The target is Cgi121 from Schizosaccharomyces pombe, a subunit of the EKC/KEOPS complex. Its site is a largely helical surface bordered by loops, with both hydrophobic and charged side chains.

Target sequence: MILPLFPETQVHVFVYENVSNCAAIHEQLISQNPIYDYAFLDAATILYKKQVYSAIIRALEDRRDEQMKTKTIHSEVILSLSPKTEISSAFRQFSMTKKSKNIVVVKIDSKLTEEEEFERLDKLVEGNRVEFSDEELQKLIDFKVLKKNYKLDPSTLENPLASILSSIALRGYS

The binder is a nanobody, starting from this sequence: DVQLVESGGGLVQAGGSLRLSCAASGFTFNAYAMYWGRQAPGKGREWVSGITWRGHSTMYASSVKGRFTISRDNAKNTLYLQMNNLKPEDTALYYCAAGIFSKTTDFSDYDYWGQGTQVTVSS

Modelled complex:
Amino acid sequence: MILPLFPETQVHVFVYENVSNCAAIHEQLISQNPIYDYAFLDAATILYKKQVYSAIIRALEDRRDEQMKTKTIHSEVILSLSPKTEISSAFRQFSMTKKSKNIVVVKIDSKLTEEEEFERLDKLVEGNRVEFSDEELQKLIDFKVLKKNYKLDPSTLENPLASILSSIALRGYS
Amino acid sequence: DVQLVESGGGLVQAGGSLRLSCAASGFTFNAYAMYWGRQAPGKGREWVSGITWRGHSTMYASSVKGRFTISRDNAKNTLYLQMNNLKPEDTALYYCAAGIFSKTTDFSDYDYWGQGTQVTVSS
């Protein structure tokens, strides 16, 4: 997929449920194995497609402006999901962990079609691919985690999407 | 109630300039990417330009690049399109839209739309 504001950057997003090898993937990420150069997110933290796309767009804008805080664009996506600027907090809150069961996987700067990227990723992830859609994400979200991560209270729960998107877009500027 | 209200359209001679405005209300303007589109009579919608919520990244259709400039003023909740060196083929209804992301060919992904302002360029 090509984002209109970043026309030279191809992005793919995949969702897996019932992943059995998150611990093995996590070890590869710690070891900085280049085959695992993706953003691996815990699906329990993701409710909307627009949440993921907002974080991608912020990471890409910060890269263009030479304001990235992390070493890779994929780690920058993880940071960009957070309403806070602290890197370790963002990774703790949004990254896939050894205990994760469902994941969202982001590839930025792909040179492959979506199907080709999926074939590569499917060799790494032991789980069932589902559609990247609000319907599927809603089945995988943990609302307690979402509320904690974005500090949603009764007044913000009327429109959680708007509050979440504001947190991503305005971090460091409000 | 979300509103996007365009203004600044009108009749202009070829080679002239116009500045369009889009006043936004009813949503958190500075958390949205903003876009201009246009539709000539009997034609499909054409994507014209986009700008990120902070205004740091902009994009233009090839047909307008170098002639049109998109900008935003987040303090005033207003989007702008400066159109220079206008040509008869720029004649269209110009509308603004708000969205987190959209494809250039899939306008159904936009969250909010204005009704548009008419621009007519005479030769």
């Amino acid at each position: 997929m090509i984002l209109p504001l970043f026309p030279e950057t191809q992005v793919h997003v995949f969702v897996y449920e019932n992943v059995s090898n998150c611990a093995a993937i996590h070890e590869q990420l710690i070891s900085q194995n280049p085959i695992y150069d993706y953003a691996f997110l815990d699906a329990a933290t993701i409710l909307y497609k627009k949440q993921v796309y907002s974080a991608i767009i912020r990471a890409l804008e910060d890269r263009r402006d030479e304001q990235m805080k992390t070493k890779t664009i994929h780690s920058e996506v993880i940071l960009s999901l957070s309403p806070k600027t602290e890197i370790s907090s963002a990774f703790r809150q949004f990254s896939m962990t050894k205990k994760s069961k469902n994941i969202v996987v982001v590839k930025i700067d792909s040179k492959l079609t979506e199907e080709e990227e999926f074939e590569r990723l499917d060799k790494l992830v032991e789980g069932n691919r589902v559609e990247f859609s609000d319907e599927e994400l809603q089945k995988l979200i943990d609302f307690k985690v979402l509320k904690k991560n974005y500090k949603l209270d009764p007044s913000t729960l009327e429109n959680p999407l708007a509050s979440i998107l504001s947190s991503i877009a305005l971090r460091g500027y409000s | 109630d979300v509103q996007l209200v365009e203004s600044g359209g009108g009749l202009v001679q070829a080679g002239g300039s116009l500045r369009l405005s889009c006043a936004a209300s009813g949503f958190t303007f500075n958390a949205y990417a903003m876009y201009w589109g246009r539709q000539a009579p009997g034609k499909g919608r054409e994507w014209v330009s986009g700008i990120t919520w902070r205004g740091h990244s902009t994009m233009y259709a090839s047909s307008v690049k170098g002639r049109f400039t998109i900008s935003r003023d987040n303090a005033k909740n207003t989007l702008y399109l400066q159109m220079n060196n206008l040509k008869p083929e720029d004649t269209a209804l110009y509308y603004c839209a708000a969205g987190i992301f959209s494809k250039t060919t899939d306008f159904s992904d936009y969250d909010y739309w204005g009704q548009g302002t008419q621009v007519t360029v005479s030769s």

Residues are numbered sequentially along each chain, not by an antibody scheme. All structures and binding outcomes here are computed predictions, not measurements. Each mutant is made from the best design so far, called the parent, and compared with it.

The first mutant carries K103M in CDR3. The starting nanobody cannot be placed reliably on the target, so K103 has no assignable contacts. Predicted binding is about the same, and the edit is dropped. The methionine lies against target M1, L3 and Y53, but these hydrophobic contacts bring no clear benefit.

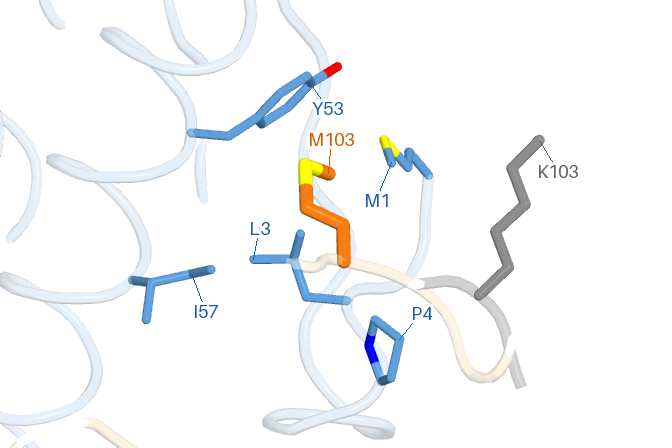
K103M near target M1, L3 and Y53, with the old binder laid onto the new pose, the old side chain gray, the new one orange and target residues blue. The close-ups each come from a single predicted structure, whose polar contacts are dashed; some don't hold up in repeat predictions, and the text doesn't count them.

F101V shrinks another CDR3 residue whose contacts are undefined. The edit is computed to be neutral and is not kept. The nanobody's placement remains uncertain, so there are no contacts to interpret.

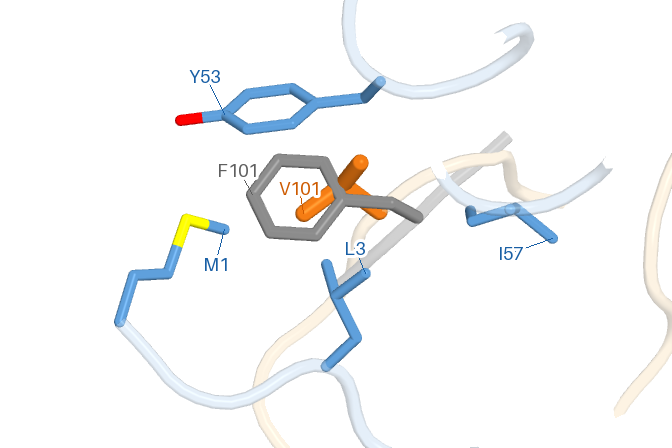
F101V with target M1, L3, Y53 and I57.

K103F replaces the unplaced lysine with an aromatic ring. Predicted binding is stronger, and this mutant becomes the parent. The nanobody now has a defined pose, with F103 against target L5. Since methionine did not help, the ring's shape probably matters beyond the removal of a charge.

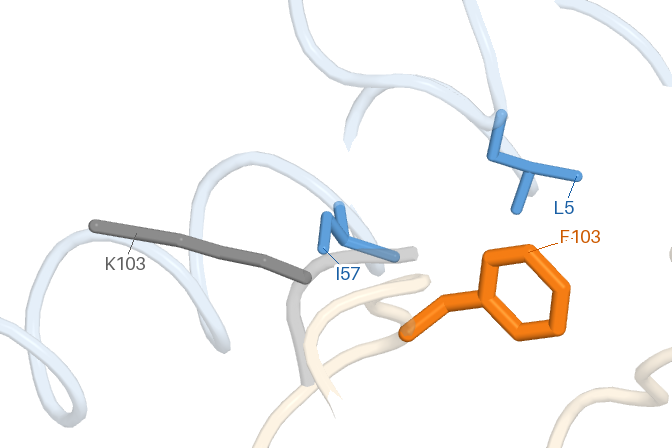
K103F near target L5 and I57, with the old binder laid onto the new pose.

S102W enlarges a CDR3 serine that only grazes target K50. Predicted binding is essentially unchanged, and the serine stays. Tryptophan spreads over target M1, L3, K50, Y53 and I57, while binder M59 loses target P4 and L5. The gains and losses may cancel.

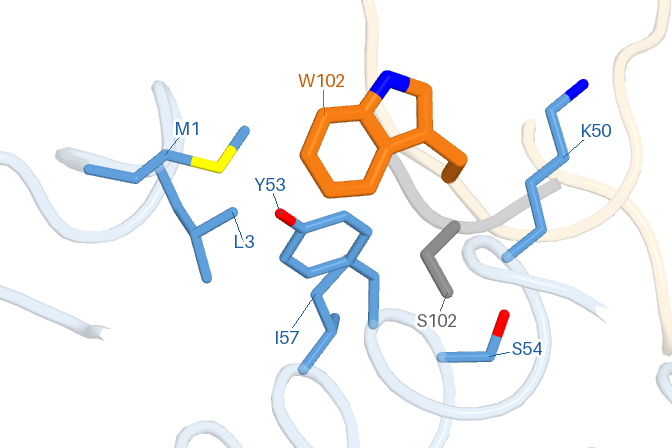
S102W among target M1, L3, K50, Y53 and I57.

In CDR1, N30F alters a residue resting on target L170. The edit is predicted to impair binding and is discarded. The mutant no longer has a dependable pose, perhaps because the ring is hard to accommodate there.

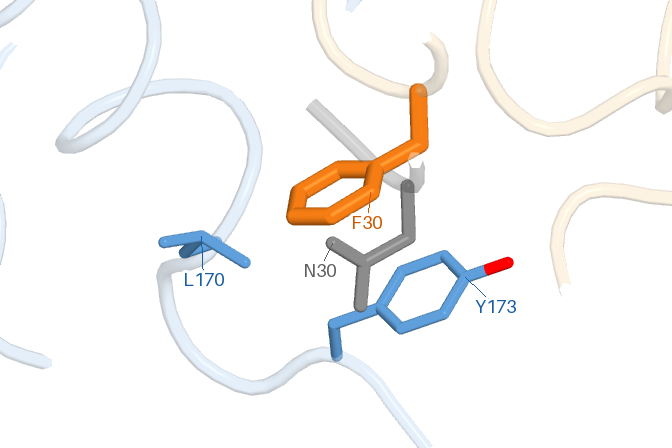
N30F beside target L170 and Y173.

S102P returns to the serine that brushes target K50. Predicted binding is far stronger, and the proline joins F103 in the parent. P102 sits against target S54 and I57. Binder R54 gains a hydrogen bond to the backbone of target A169 while giving up salt bridges to target E61 and D62, and binder I100 reaches target S166. Proline restricts the backbone and may hold CDR3 in a shape that fits the helix, which tryptophan's bulk would not do.

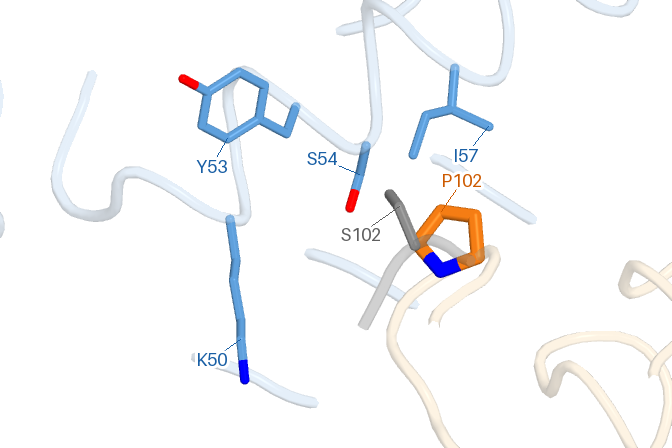
S102P with target K50, Y53, S54 and I57.

The next mutant combines H56Y and P102Q. In CDR2, H56 touches target E61 and hydrogen bonds to target D65 and, through its backbone, target R64, while P102 contacts target S54 and I57. Predicted binding is greatly reduced, and neither edit is kept. Y56 trades the D65 bond for one to target Y173, and Q102 retains only I57. The contacts that arrived with proline disappear, and binder R54 returns to its former salt bridges. This reversal points to the loss of proline, although the tyrosine may share the blame.

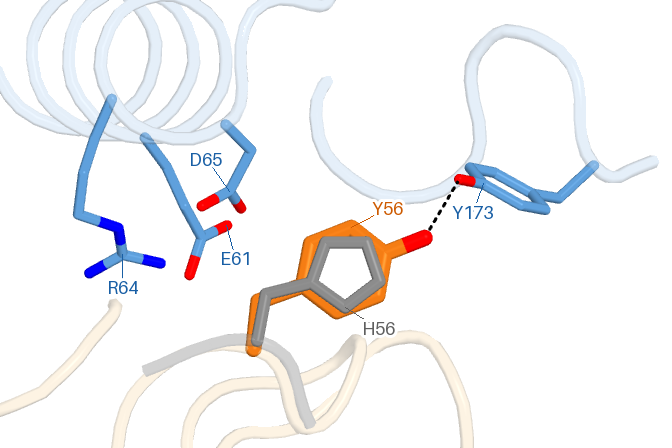
H56Y with target E61, R64, D65 and Y173.

T52G removes a CDR2 side chain that hydrogen bonds to target E61. By the model, the mutant is about as likely to bind, so the parent stands. Glycine makes no lasting contact, but binder R54 picks up a salt bridge to E61, which may compensate.

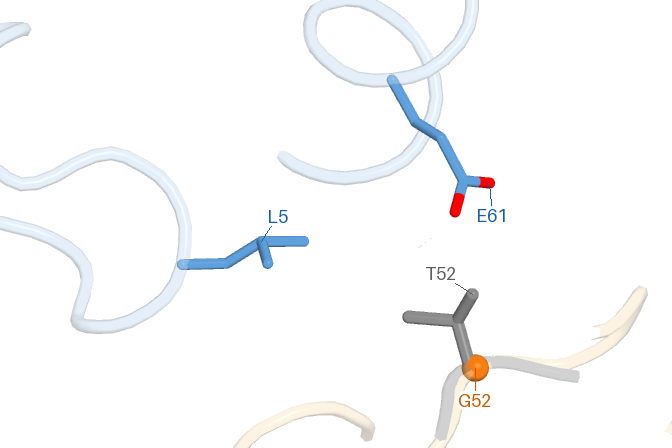
T52G near target L5 and E61.

T28L and I100V come together. T28 in CDR1 touches target L170, and I100 in CDR3 touches target L165 and S166. The pair is computed to be unfavorable and is dropped. L28 still meets L170, while V100 keeps L165 and exchanges S166 for target A162. Binder R54 also loses its bond to target A169. A small shift in seating could be responsible, but the effects of the two edits cannot be separated.

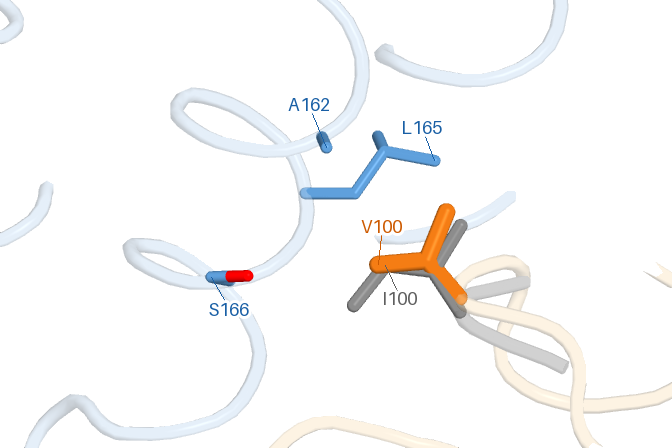
I100V against target A162, L165 and S166.

H56R and M59L both alter CDR2, where H56 contacts target E61, R64 and D65, and M59 lies on target P4 and L5. Predicted binding is slightly improved, and both edits pass into the parent. R56 forms salt bridges with target D62 and D65, hydrogen bonds to target Q67 and the E61 backbone, and keeps the backbone bond to R64. L59 only skims P4 and L5. A long, positive side chain plausibly suits this acidic patch, with the gain perhaps limited by the nearby positive R64 or the lighter contact at binder position 59. This pair alone cannot assign the credit.

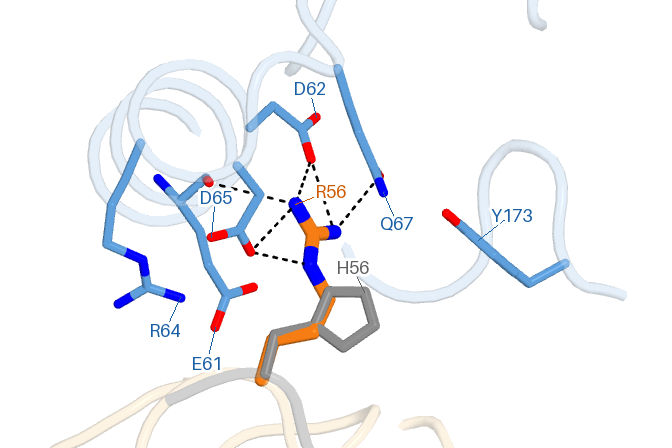
H56R among target E61, D62, R64, D65 and Q67.

Another CDR2 mutant pairs R54L with L59Q. R54 bonds to the backbone of target A169, leans on target Y173 and sits near the like-charged target R58, while L59 lightly touches target P4 and L5. The mutant is far less likely to bind, by the model, and is rejected. L54 keeps only Y173. Q59 contacts both P4 and L5 and bonds to the P4 backbone, but binder N30 and A31 lose their packing. Leucine cannot make arginine's side-chain hydrogen bond, which may outweigh any relief of repulsion, though glutamine could also be displacing the binder.

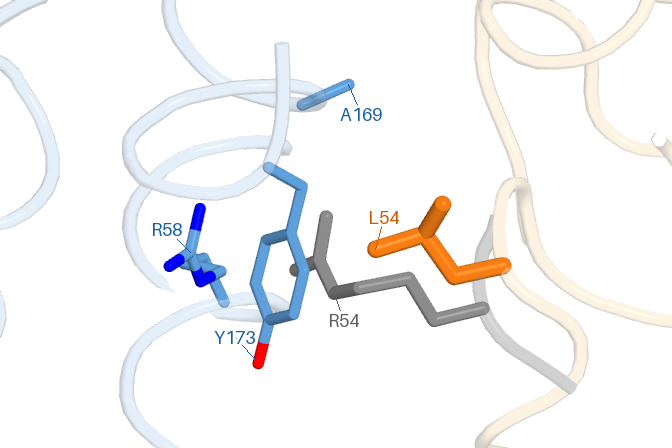
R54L with target R58, A169 and Y173.

A31R lengthens a CDR1 residue nestled against target S166 and L170. Predicted binding is much weaker, so alanine stays. R31 hydrogen bonds to S166 and still touches L170, yet binder N30 loses L170 and binder W53 loses target R58. The large, charged side chain probably pushes its neighbors out of place.

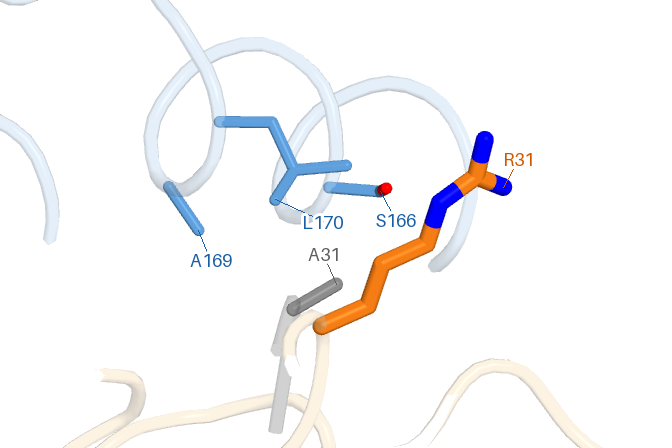
A31R beside target S166, A169 and L170.

N30F is now made in the current parent, where N30 again touches target L170. Predicted binding is reduced, and the edit is not kept. This time the ring is placed on L170, but binder A31, R54 and I100 lose contacts with target S166, A169 and A162, respectively. Both N30F mutants are consistent with bulk here disturbing the surrounding fit.

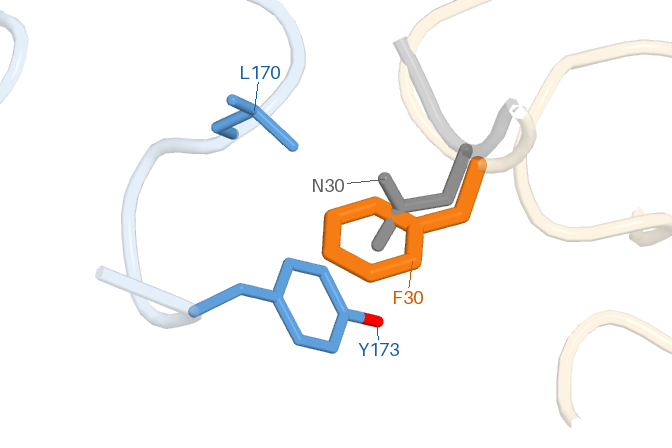
N30F with target L170 and Y173.

R56N shortens and neutralizes the arginine that pairs with target D62 and D65. The edit is predicted to impair binding slightly, and arginine is retained. N56 hydrogen bonds to target E61 and D65 and keeps the backbone bond to target R64, but forms no salt bridges. This single edit suggests that arginine's charge and reach add a modest amount.

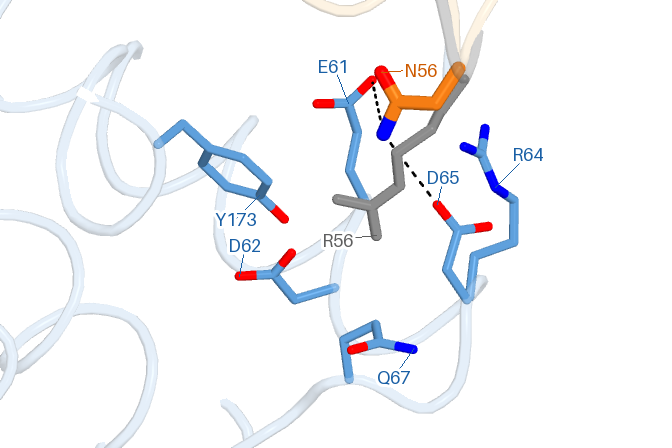
R56N among target E61, D62, R64 and D65.

The best design overall carries H56R, M59L, S102P and K103F, and its predicted binding is far stronger than that of the start.

Final sequence: DVQLVESGGGLVQAGGSLRLSCAASGFTFNAYAMYWGRQAPGKGREWVSGITWRGRSTLYASSVKGRFTISRDNAKNTLYLQMNNLKPEDTALYYCAAGIFPFTTDFSDYDYWGQGTQVTVSS

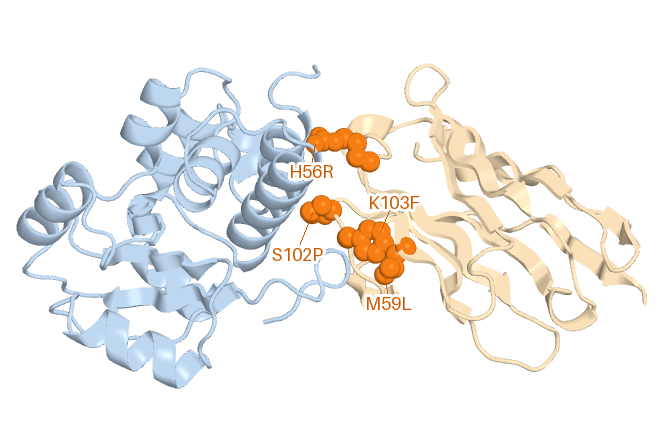
The final complex, with the target pale blue, the binder pale orange and the side chains that differ from the start as orange spheres.

Against this target, the predictions favor a hydrophobic CDR3, with the clearest gains from proline at 102, on target S54 and I57, and phenylalanine at 103, on target L5. Beside them, binder I100 covers target A162, L165 and S166, binder F101 lies on target K50, Y53, I57 and L165, and binder D109 forms a salt bridge with K50.

In CDR2 they lean toward arginine at 56, facing target D62 and D65. Binder W53 rests on target R58 and A169, and binder R54 bonds to the A169 backbone, though the case for keeping R54 comes from a double mutant. Binder T52 and S57 hydrogen bond to target E61, and T52 appears dispensable. In CDR1, the predictions favor the small N30 and A31 against target L170.

They argue against bulky residues at binder positions 30 and 31, and against the pairs H56Y with P102Q, T28L with I100V, and R54L with L59Q. A side chain that adds contacts of its own often brings no predicted gain when its neighbors lose theirs.